# Binder Design Against Glycine Cleavage System Protein H: A Step-by-Step Study

Target, glycine cleavage system protein H from a Planctomycetota bacterium: MAGDPPIATPADRHYERTRHVWAHRNADSGRVRIGIDALALESLGELAYVALRATGSSVARGESVGTLEAAKMTSDIATPIAGKIVARNDVVLGDPLAVNREPYGGGWLLELEPSAWEDDAAELVTGSDVAEWAAGEAARIAAEGRLD

Starting binder, an antibody Fv (H: heavy chain, L: light chain, each numbered sequentially): VH: EVKLHQSGAELVNPGASVKISCKAPGYSVTGSLMEWVKQRPGHGLEWIGEIIAKIEYLNYNEKFKDKATFTADTSSNTAYMQLSSLTSDDSAVYYCAKFLFLYWGQGTTVTVSS VL: DIELTQSPSSMYASLGERVTITCKASQDIGKALNWFQQKPGKSPKTLIYHTDKLEDGVPSRFSGSGSGQDYSLIISSLEFEDMGIYYCLQFRTPPFTFGGGTKLELK

Folding the sequences together gives this model.
């Protein structure tokens, strides 16, 4: 492999094209976890605080479900899918850097019971389309410099 | 630069309630995190809690959960803190702050008469 | 709750002197720490945010450092306008907590 590791964008989940919030559906439960992808974290840098909407809330696709605080930046978390929030990740609430360390694993933010998964997922990037989309976004972010 | 403007000083009777406002003209008050802080002479600074009104996010310091209530009015872009069942211990200067305490309001002095 | 212990609680210093104020947390706070200056009758003014980042408009004689549980605010060459009370704040874990303050007076 090359000496410079690429910014990871696993193809096994769905990505919102501009806000860089990923959705990963658990096939057994039907529940969906969401988090921030590594490209967004490259722009934001190290997170200092994560604020998340309470469990039990029903949210529409694109609705704000929390904020990420880094340095002098606040970034809105817009859910890529509609549903009911059923869990918040207490690990990242107590240690925001877990998002930076494992954005696709232990750094997940919320878990939702989806209300319109098929329709919402159709609007997201997944599978074989991820690599091209991710390369375009990496080029855009590099051209714009750091967003912090 | 964010400038936070708080309502004016209050002189109130024991047992009453008071409502303190916080505005930031040109900046969304209800769509991002707002912190509330108490300061009494000799007792330093105490965090009361925080709110993001748009997403119904509330986090109270347990010490103040029965004393303070956070609300906001999206149409006026104003955050509020109500203090209830006032006693002399509630006499203090109260601040709002944003960006994890980076910018502070000018403070609102509450004096509970005897 | 995370306790912040500031040292010293008060001090006298001369103009031009290097001043160091420390803030010790009861547990690792991951650099989630701000420093404020407060003058009589005024609201707190942020000097340093996120351990070591200088707020806009704050003189470069102010700096911050630290990690884990141990943090410091440094004034490299004290000026008359630096008199006041200095506070640290941790924002890693609610409830957010402040240090007890350090009163800095001219010798």
């Amino acid at each position: 492999m090359a000496g410079d590791p690429p910014i990871a964008t696993p193809a096994d989940r769905h990505y919102e094209r501009t806000r860089h919030v990923w959705a990963h559906r658990n096939a057994d439960s039907g529940r969906v976890r969401i988090g921030i992808d590594a490209l967004a974290l490259e722009s934001l840098g190290e997170l200092a605080y994560v604020a998340l909407r309470a469990t039990g809330s029903s949210v529409a696709r694109g609705e704000s479900v929390g904020t990420l605080e880094a340095a002098k930046m606040t970034s809105d978390i817009a859910t890529p899918i509609a549903g009911k929030i059923v869990a918040r990740n207490d690990v990242v609430l107590g240690d925001p850097l877990a998002v930076n360390r494992e954005p696709y694993g232990g750094g997940w933010l919320l878990e939702l019971e989806p209300s319109a998964w098929e329709d919402d997922a159709a609007e997201l990037v997944t599978g074989s389309d991820v690599a091209e989309w991710a390369a375009g976004e990496a080029a855009r972010i590099a051209a714009e410099g750091r967003l912090d | 630069e964010v400038k936070l403007h708080q309502s004016g000083a209050e002189l109130v009777n024991p047992g009453a309630s008071v409502k303190i406002s916080c505005k930031a003209p040109g900046y969304s008050v209800t769509g991002s995190l707002m912190e509330w802080v108490k300061q009494r002479p000799g007792h330093g600074l105490e965090w009361i809690g925080e709110i993001i009104a748009k997403i119904e996010y509330l986090n109270y310091n347990e010490k103040f959960k029965d004393k303070a209530t956070f609300t906001a009015d999206t149409s006026s872009n104003t955050a509020y803190m109500q203090l209830s069942s006032l006693t002399s211990d509630d006499s203090a200067v109260y601040y709002c702050a944003k960006f994890l305490f980076l910018y502070w309001g000018q403070g609102t002095t509450v004096t509970v008469s005897s | 709750d995370i306790e912040l212990t500031q040292s010293p609680s008060s001090m006298y210093a001369s103009l031009g002197e290097r001043v160091t104020i420390t803030c010790k947390a009861s547990q690792d706070i991951g650099k989630a720490l701000n420093w404020f200056q407060q003058k009589p009758g005024k609201s707190p003014k942020t000097l340093i945010y996120h351990t070591d980042k200088l707020e806009d408009g704050v003189p470069s004689r102010f700096s911050g450092s630290g990690s884990g549980q141990d943090y410091s605010l440094i004034i490299s060459s004290l000026e008359f306008e630096d008199m006041g009370i200095y506070y640290c704040l941790q924002f890693r874990t609610p409830p957010f907590t402040f240090g007890g303050g350090t009163k800095l007076e001219l010798k």

Every structure and binding effect below is computed; plausible as they may be, none has been measured.

## Step 1: H:L102Q/L:F96Y

Problem: H:L102, in heavy CDR3, lies against the target's K72. L:F96, in light CDR3, packs on the target's Y49. The edits make the first a glutamine and the second a tyrosine. Is the H:L102Q/L:F96Y variant predicted to outperform the current lead, here the starting design, at binding?

Solution: No, it is predicted to underperform by a wide margin, so the starting design stays in the lead. The model cannot place either new side chain reliably, so no new contacts can be read. Both edits add polarity where a nonpolar side chain was packing, which may be the cost. The pair was changed together, so the blame cannot be divided.

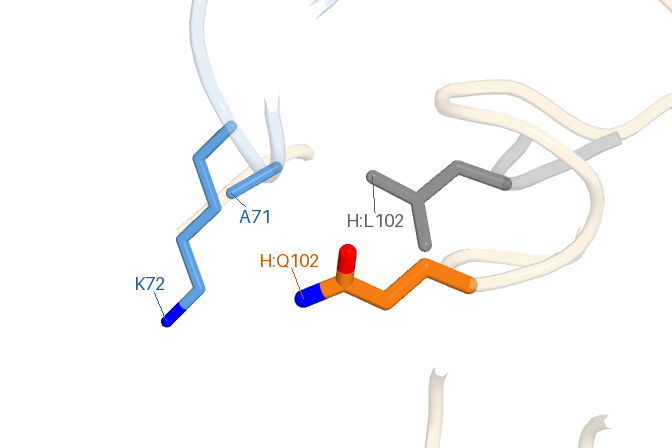
Close-up of H:L102Q near the target's A71 and K72, with the old side chain in gray, the new one in orange and the target's residues in blue. In every panel, a dashed line is a polar contact in that particular model; a bond that most other predictions lack is treated as absent in the text.

## Step 2: H:L100Y

Problem: H:L100, in heavy CDR3, packs on the target's Y49 and E69. The edit swaps this leucine for the larger, aromatic tyrosine. Should I expect H:L100Y to boost predicted binding?

Solution: No, expect a steep predicted decline; the starting design remains the current lead. The tyrosine has no dependable modelled position. One plausible reading is that a side chain this much bulkier does not fit where leucine did.

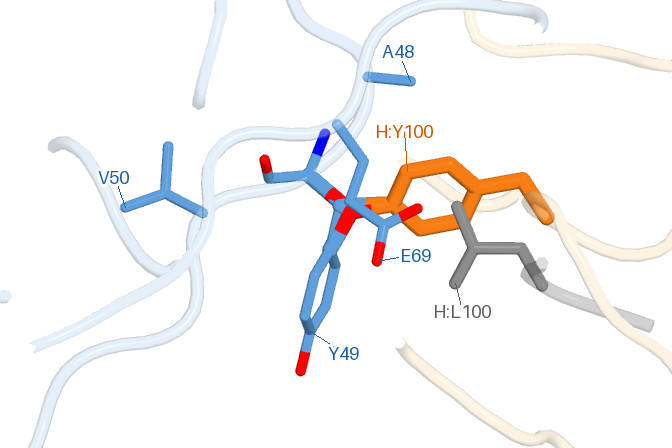
Close-up of H:L100Y with the target's A48, Y49, V50 and E69.

## Step 3: L:E55Y

Problem: L:E55, in light CDR2, forms a salt bridge with the target's K72. The edit puts an uncharged tyrosine in its place. Does L:E55Y favour predicted binding or disfavour it?

Solution: It strongly disfavours it, by prediction, and the lead is unchanged. Tyrosine's placement is too uncertain to describe. The likely reason is lost charge: tyrosine cannot replace glutamate's salt bridge to a lysine.

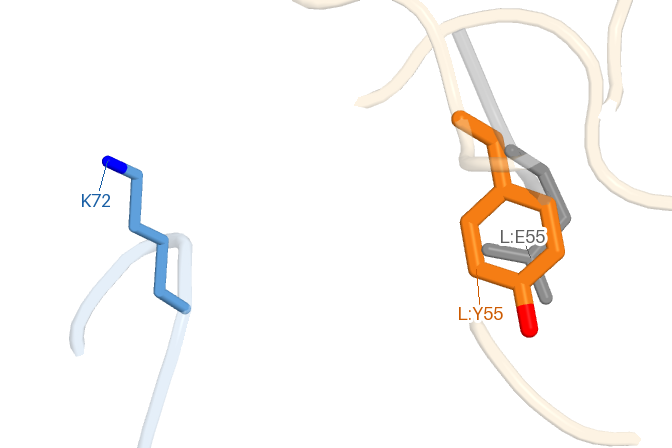
Close-up of L:E55Y beside the target's K72.

## Step 4: H:G31Y/L:E55A

Problem: H:G31, in heavy CDR1, has no steady contact with the target. L:E55 is again the light CDR2 glutamate paired with the target's K72. The edits bring in a tyrosine at the first position and an alanine at the second. We would like to know, if possible, whether this variant should be considered a predicted downgrade from the current lead.

Solution: Yes, a severe downgrade by prediction, and the starting design is kept. Neither new residue settles into a trustworthy pose. Alanine, like tyrosine before it, removes the negative charge facing K72, which probably hurts. What H:G31Y contributes cannot be told from this pair.

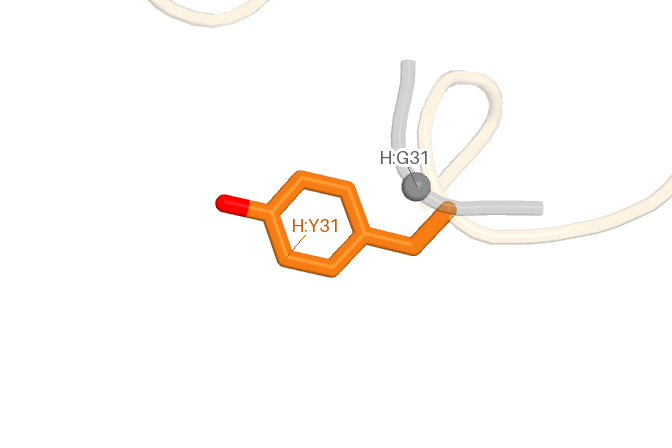
Close-up of H:G31Y, with no target residue near enough to be drawn.

## Step 5: H:F99E/L:Y49L

Problem: H:F99, in heavy CDR3, only grazes the target's K72 and T74. L:Y49, a light-chain framework residue, packs on the target's A71 and K72. The edits are phenylalanine to glutamate and tyrosine to leucine. What verdict would you give H:F99E/L:Y49L for predicted binding to the target?

Solution: Unfavourable; predicted binding drops sharply, and the lead does not change. The model offers no firm position for either residue. A negative charge near K72 might have looked helpful, so simple charge matching does not account for this result, and the contacts leave it unexplained.

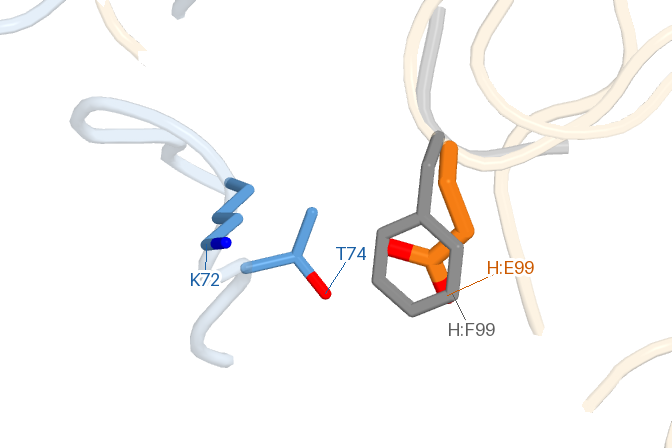
Close-up of H:F99E with the target's K72 and T74.

## Step 6: L:P94F

Problem: L:P94, in light CDR3, packs on the target's Y49. The edit replaces the compact proline with a large aromatic phenylalanine. Does the L:P94F variant outperform the current lead in predicted binding?

Solution: No, it is predicted to underperform, plainly though not drastically, so the starting design carries on. L:F94 still packs on the target's Y49. Nearby, H:L100 picks up the target's A48 but lets go of E69. The extra bulk may disturb its surroundings more than it adds contact.

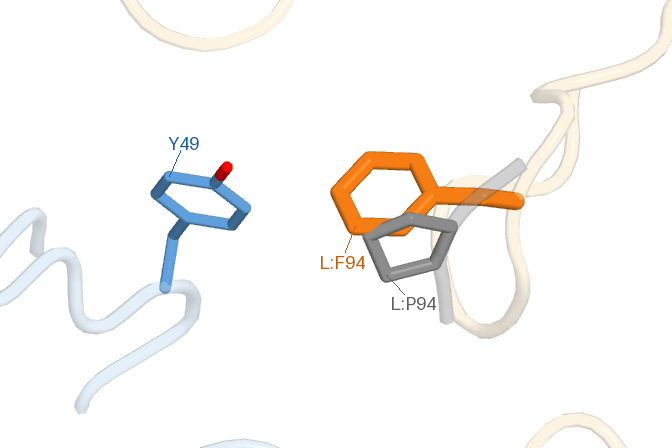
Close-up of L:P94F against the target's Y49.

## Step 7: H:L100P/L:P94S

Problem: H:L100 packs on the target's Y49 and E69, and L:P94 packs on that same Y49. The edits turn the leucine into proline and the proline into serine. Should I expect this pair to boost predicted binding?

Solution: No, expect a large predicted decline, with the lead unaltered. Neither replacement is modelled with confidence. Both are smaller than what they replace, so weaker packing around the target's Y49 is a reasonable suspicion, though the two effects cannot be separated.

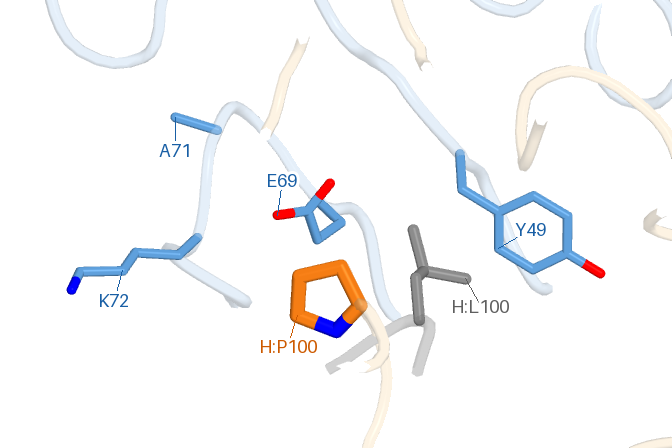
Close-up of H:L100P with the target's Y49, E69, A71 and K72.

## Step 8: H:F99L/L:Y49L

Problem: H:F99 grazes the target's K72 and T74, while L:Y49 packs on the target's A71 and K72. Here both become leucine. Does H:F99L/L:Y49L favour predicted binding or disfavour it?

Solution: Neither, it seems; the prediction is about level, and the starting design keeps its place. H:L99 now packs on the target's M73 and T74, and L:L49 keeps K72 but not A71. H:L100 gains A48, while L:H50 loses A71. These gains and losses may cancel. L:Y49L was also present in step 5, so the gap between the two results points to glutamate being much worse than leucine at H:99.

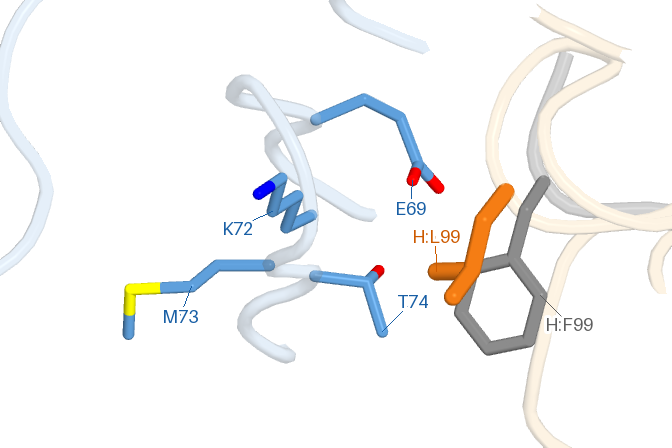
Close-up of H:F99L with the target's E69, K72, M73 and T74.

## Step 9: H:L33T/H:I55D

Problem: H:L33, in heavy CDR1, packs on the target's Y49. H:I55, in heavy CDR2, packs on the target's S64 and G66. The edits install threonine at 33 and aspartate at 55. We would like to know, if possible, whether this variant should be considered a predicted downgrade from the current lead.

Solution: Yes, a marked downgrade by prediction; the starting design holds. Neither side chain has a reliable modelled pose. Threonine is smaller and more polar than leucine, so poorer packing on the target's Y49 is one possible cause. The new charge at 55 could be another, and this pair cannot decide between them.

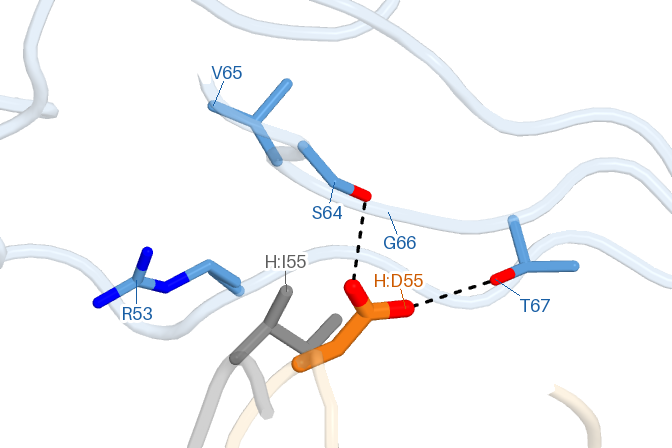
Close-up of H:I55D with the target's R53, S64, V65, G66 and T67.

## Step 10: L:F91H

Problem: L:F91, in light CDR3, packs on the target's A48. The edit trades phenylalanine for histidine, a smaller and more polar ring. What verdict would you give L:F91H for predicted binding to the target?

Solution: Unfavourable; predicted binding goes down, and the lead is untouched. L:H91 makes only slight contact with the target's A48 and Y49. H:L100 gains A48, but L:H50 loses A71. The smaller, more polar ring is probably a poorer partner for a nonpolar alanine.

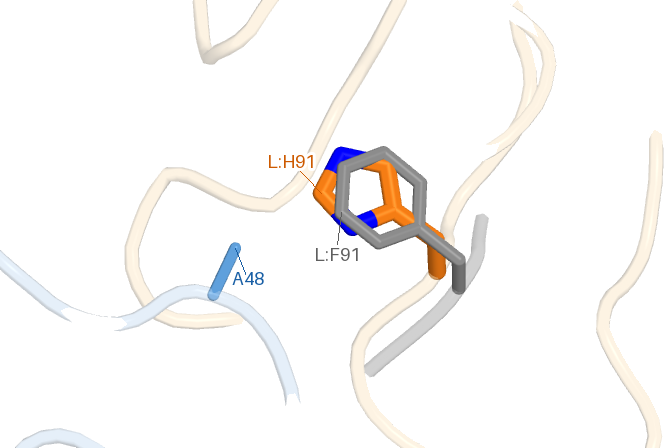
Close-up of L:F91H near the target's A48.

## Step 11: H:L33I/L:F96E

Problem: H:L33 and L:F96 both pack on the target's Y49. The edits are a conservative change to isoleucine at the first and a switch to charged glutamate at the second. Does this variant outperform the current lead in predicted binding?

Solution: No, it is predicted to underperform, and the starting design stays ahead. H:I33 packs on the target's Y49 and E69, but L:E96 scarcely meets Y49. H:S32 gains T74, whereas H:L100 loses E69 and L:H50 loses A71. Glutamate is a poor stand-in for an aromatic packing residue, so L:F96E is the likelier culprit, though the pair does not prove it.

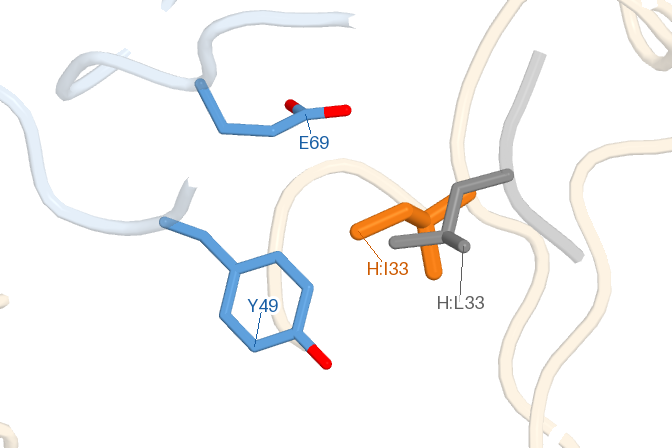
Close-up of H:L33I with the target's Y49 and E69.

## Step 12: H:L102D/L:T93S

Problem: H:L102 packs on the target's K72, and L:T93, in light CDR3, has no steady contact with the target. The edits introduce aspartate and serine respectively. Should I expect H:L102D/L:T93S to boost predicted binding?

Solution: No, expect a heavy predicted decline, and no change of lead. Neither new residue is placed with confidence. Aspartate's charge is opposite to K72's, yet that does not rescue the design. As with glutamine in step 1, losing leucine's nonpolar bulk may matter more, though each test included a second edit.

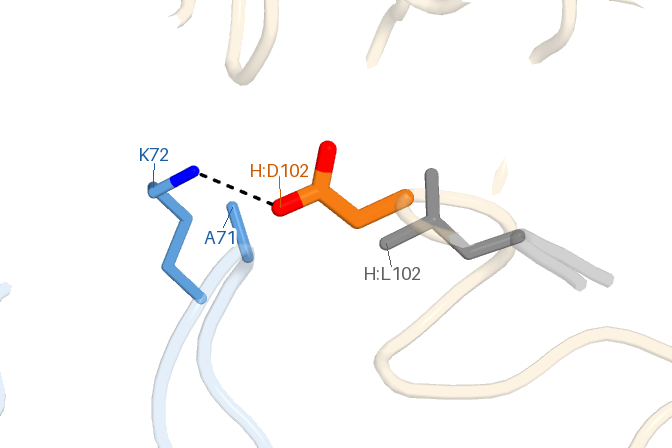
Close-up of H:L102D with the target's A71 and K72.

## Step 13: H:F99Q/L:H50Y

Problem: H:F99 grazes the target's K72 and T74. L:H50, in light CDR2, packs on the target's A71. The edits place glutamine at the first position and tyrosine at the second. Does H:F99Q/L:H50Y favour predicted binding or disfavour it?

Solution: It favours it, by prediction, and both edits are carried forward in a new current lead. H:Q99 packs on the target's K72 and hydrogen-bonds to T74. L:Y50 hydrogen-bonds to E46 and packs on A48 and A71, and L:K53 also reaches A71. Both new side chains can pack and hydrogen-bond, which may explain the gain, but the credit belongs to the pair.

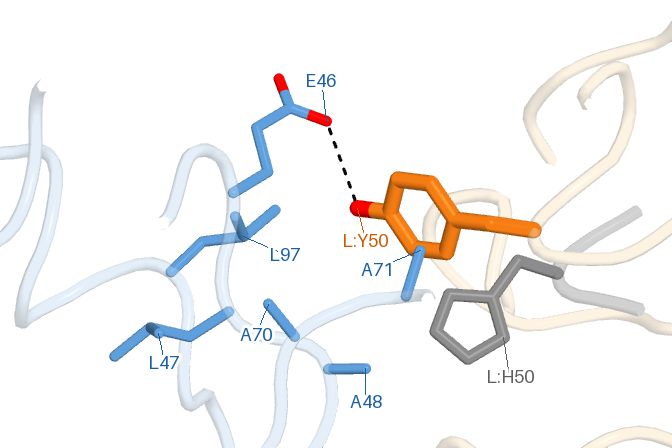
Close-up of L:H50Y with the target's E46, L47, A48, A70, A71 and L97.

## Step 14: H:I52Y

Problem: H:I52, in heavy CDR2, packs on the target's T67. The edit substitutes tyrosine, which is larger and has a hydroxyl group. We would like to know, if possible, whether H:I52Y should be considered a predicted downgrade from the current lead.

Solution: No, essentially a lateral move by prediction, so the step 13 design remains the lead. H:Y52 keeps T67 and adds a hydrogen bond to the target's D76. H:K54 now packs on S64 and forms a salt bridge with D76, and H:I55 reaches V65. Against that, H:Q99 loses its hydrogen bond to T74, which may offset part of the gain.

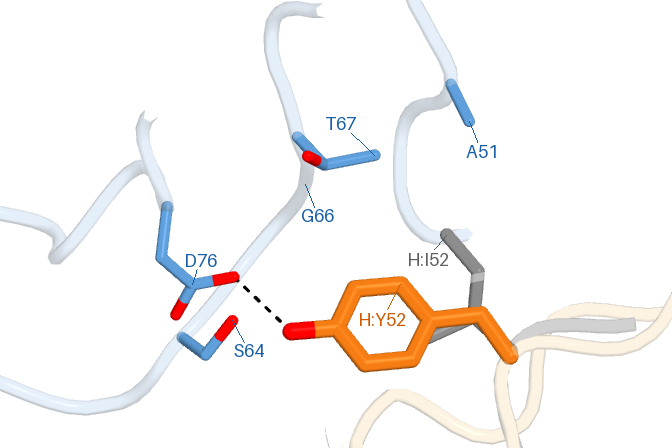
Close-up of H:I52Y with the target's A51, S64, G66, T67 and D76.

## Step 15: L:F91Y

Problem: L:F91 packs on the target's A48. This edit keeps the aromatic ring and adds a hydroxyl group. What verdict would you give L:F91Y for predicted binding to the target?

Solution: Favourable; predicted binding goes up, and L:Y91 joins H:Q99 and L:Y50 in the current lead. The new residue packs on A48 just as the old one did. Its listed contacts therefore do not explain the improvement.

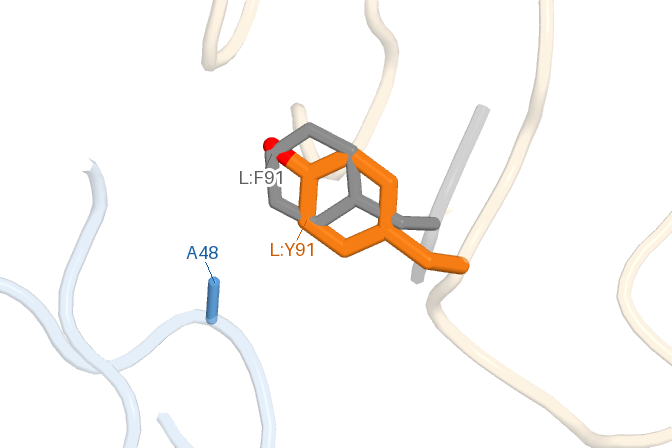
Close-up of L:F91Y against the target's A48.

## Step 16: H:I52Y/H:I55S

Problem: In the current lead, H:I52 packs on the target's T67 and H:I55 on S64. The edits bring tyrosine back to 52 and put a small, polar serine at 55. Does the H:I52Y/H:I55S variant outperform the current lead in predicted binding?

Solution: Yes, it is predicted to outperform, and both edits are carried forward. H:Y52 packs on the target's G66 and T67 and hydrogen-bonds to D76. H:S55 packs on S64 and V65. H:K54 packs on S64 and D76 and forms a salt bridge with D76, while H:Q99 loses M73 and its hydrogen bond to T74. The new polar and charged links to D76 probably help. H:I52Y alone was level in step 14, but that lead lacked L:Y91, so serine's own share is unsettled.

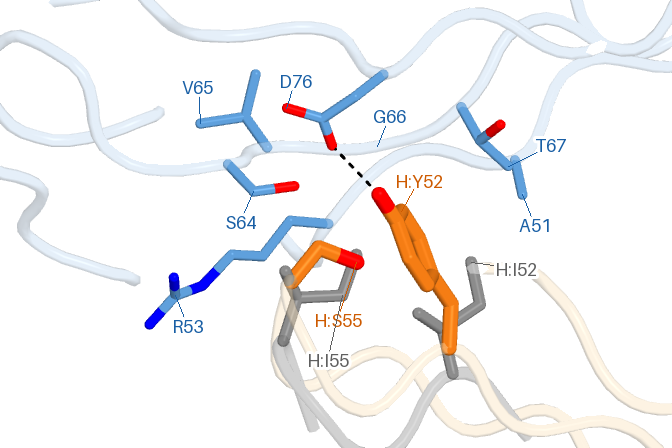
Close-up of H:I52Y and H:I55S with the target's A51, R53, S64, V65, G66, T67 and D76.

## The Best Design

The step 16 design is the overall best. It carries H:I52Y, H:I55S, H:F99Q, L:H50Y and L:F91Y, and is predicted to bind far better than the start.

Final binder: VH: EVKLHQSGAELVNPGASVKISCKAPGYSVTGSLMEWVKQRPGHGLEWIGEIYAKSEYLNYNEKFKDKATFTADTSSNTAYMQLSSLTSDDSAVYYCAKQLFLYWGQGTTVTVSS VL: DIELTQSPSSMYASLGERVTITCKASQDIGKALNWFQQKPGKSPKTLIYYTDKLEDGVPSRFSGSGSGQDYSLIISSLEFEDMGIYYCLQYRTPPFTFGGGTKLELK

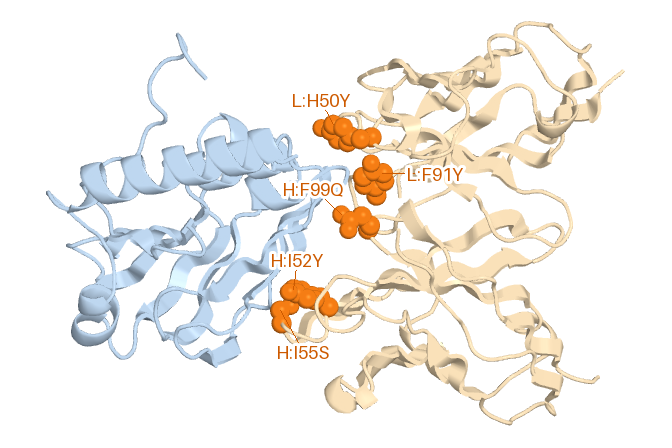
The whole final complex, with the target in pale blue, the binder in pale orange and the side chains that differ from the start shown as orange spheres.

## What This Target Wants from a Binder

The predictions favor a nonpolar cluster around the target's Y49, built from H:L33, H:L100, L:P94 and L:F96. Leucine is the best residue tried at H:100, where tyrosine fails alone and proline fails within a pair. At L:94, proline beats phenylalanine, and serine fares badly alongside another edit. Polar replacements at H:33 and L:96 also appear only in losing pairs, so caution there is sensible but not proven. H:E50 and H:Y57 hydrogen-bond to the same target tyrosine; neither was varied, so their importance is only inferred.

Charge matters around this cluster. The target's K72 calls for a negative partner at L:55, since both uncharged replacements there do poorly, one of them on its own. L:D56 also pairs with K72, L:R92 with D95, H:E56 with R53 and H:K54 with D76, though none of these binder residues was tested. But an opposite charge is not enough everywhere: acidic residues near K72 at H:99 and H:102 sit in strongly disfavoured designs. H:102 seems to want leucine, while H:99 accepts glutamine, and leucine without apparent loss.

Beside the target's A48 and A71, the predictions favor tyrosine at L:91 and, within a winning pair, at L:50. Histidine at L:91 is worse. In heavy CDR2, tyrosine at H:52 with serine at H:55 is the favored combination, while aspartate at H:55 occurs only in a losing pair. Overall, the predictions favor keeping the nonpolar core, preserving the charge pairs and adding polar groups where they can still pack.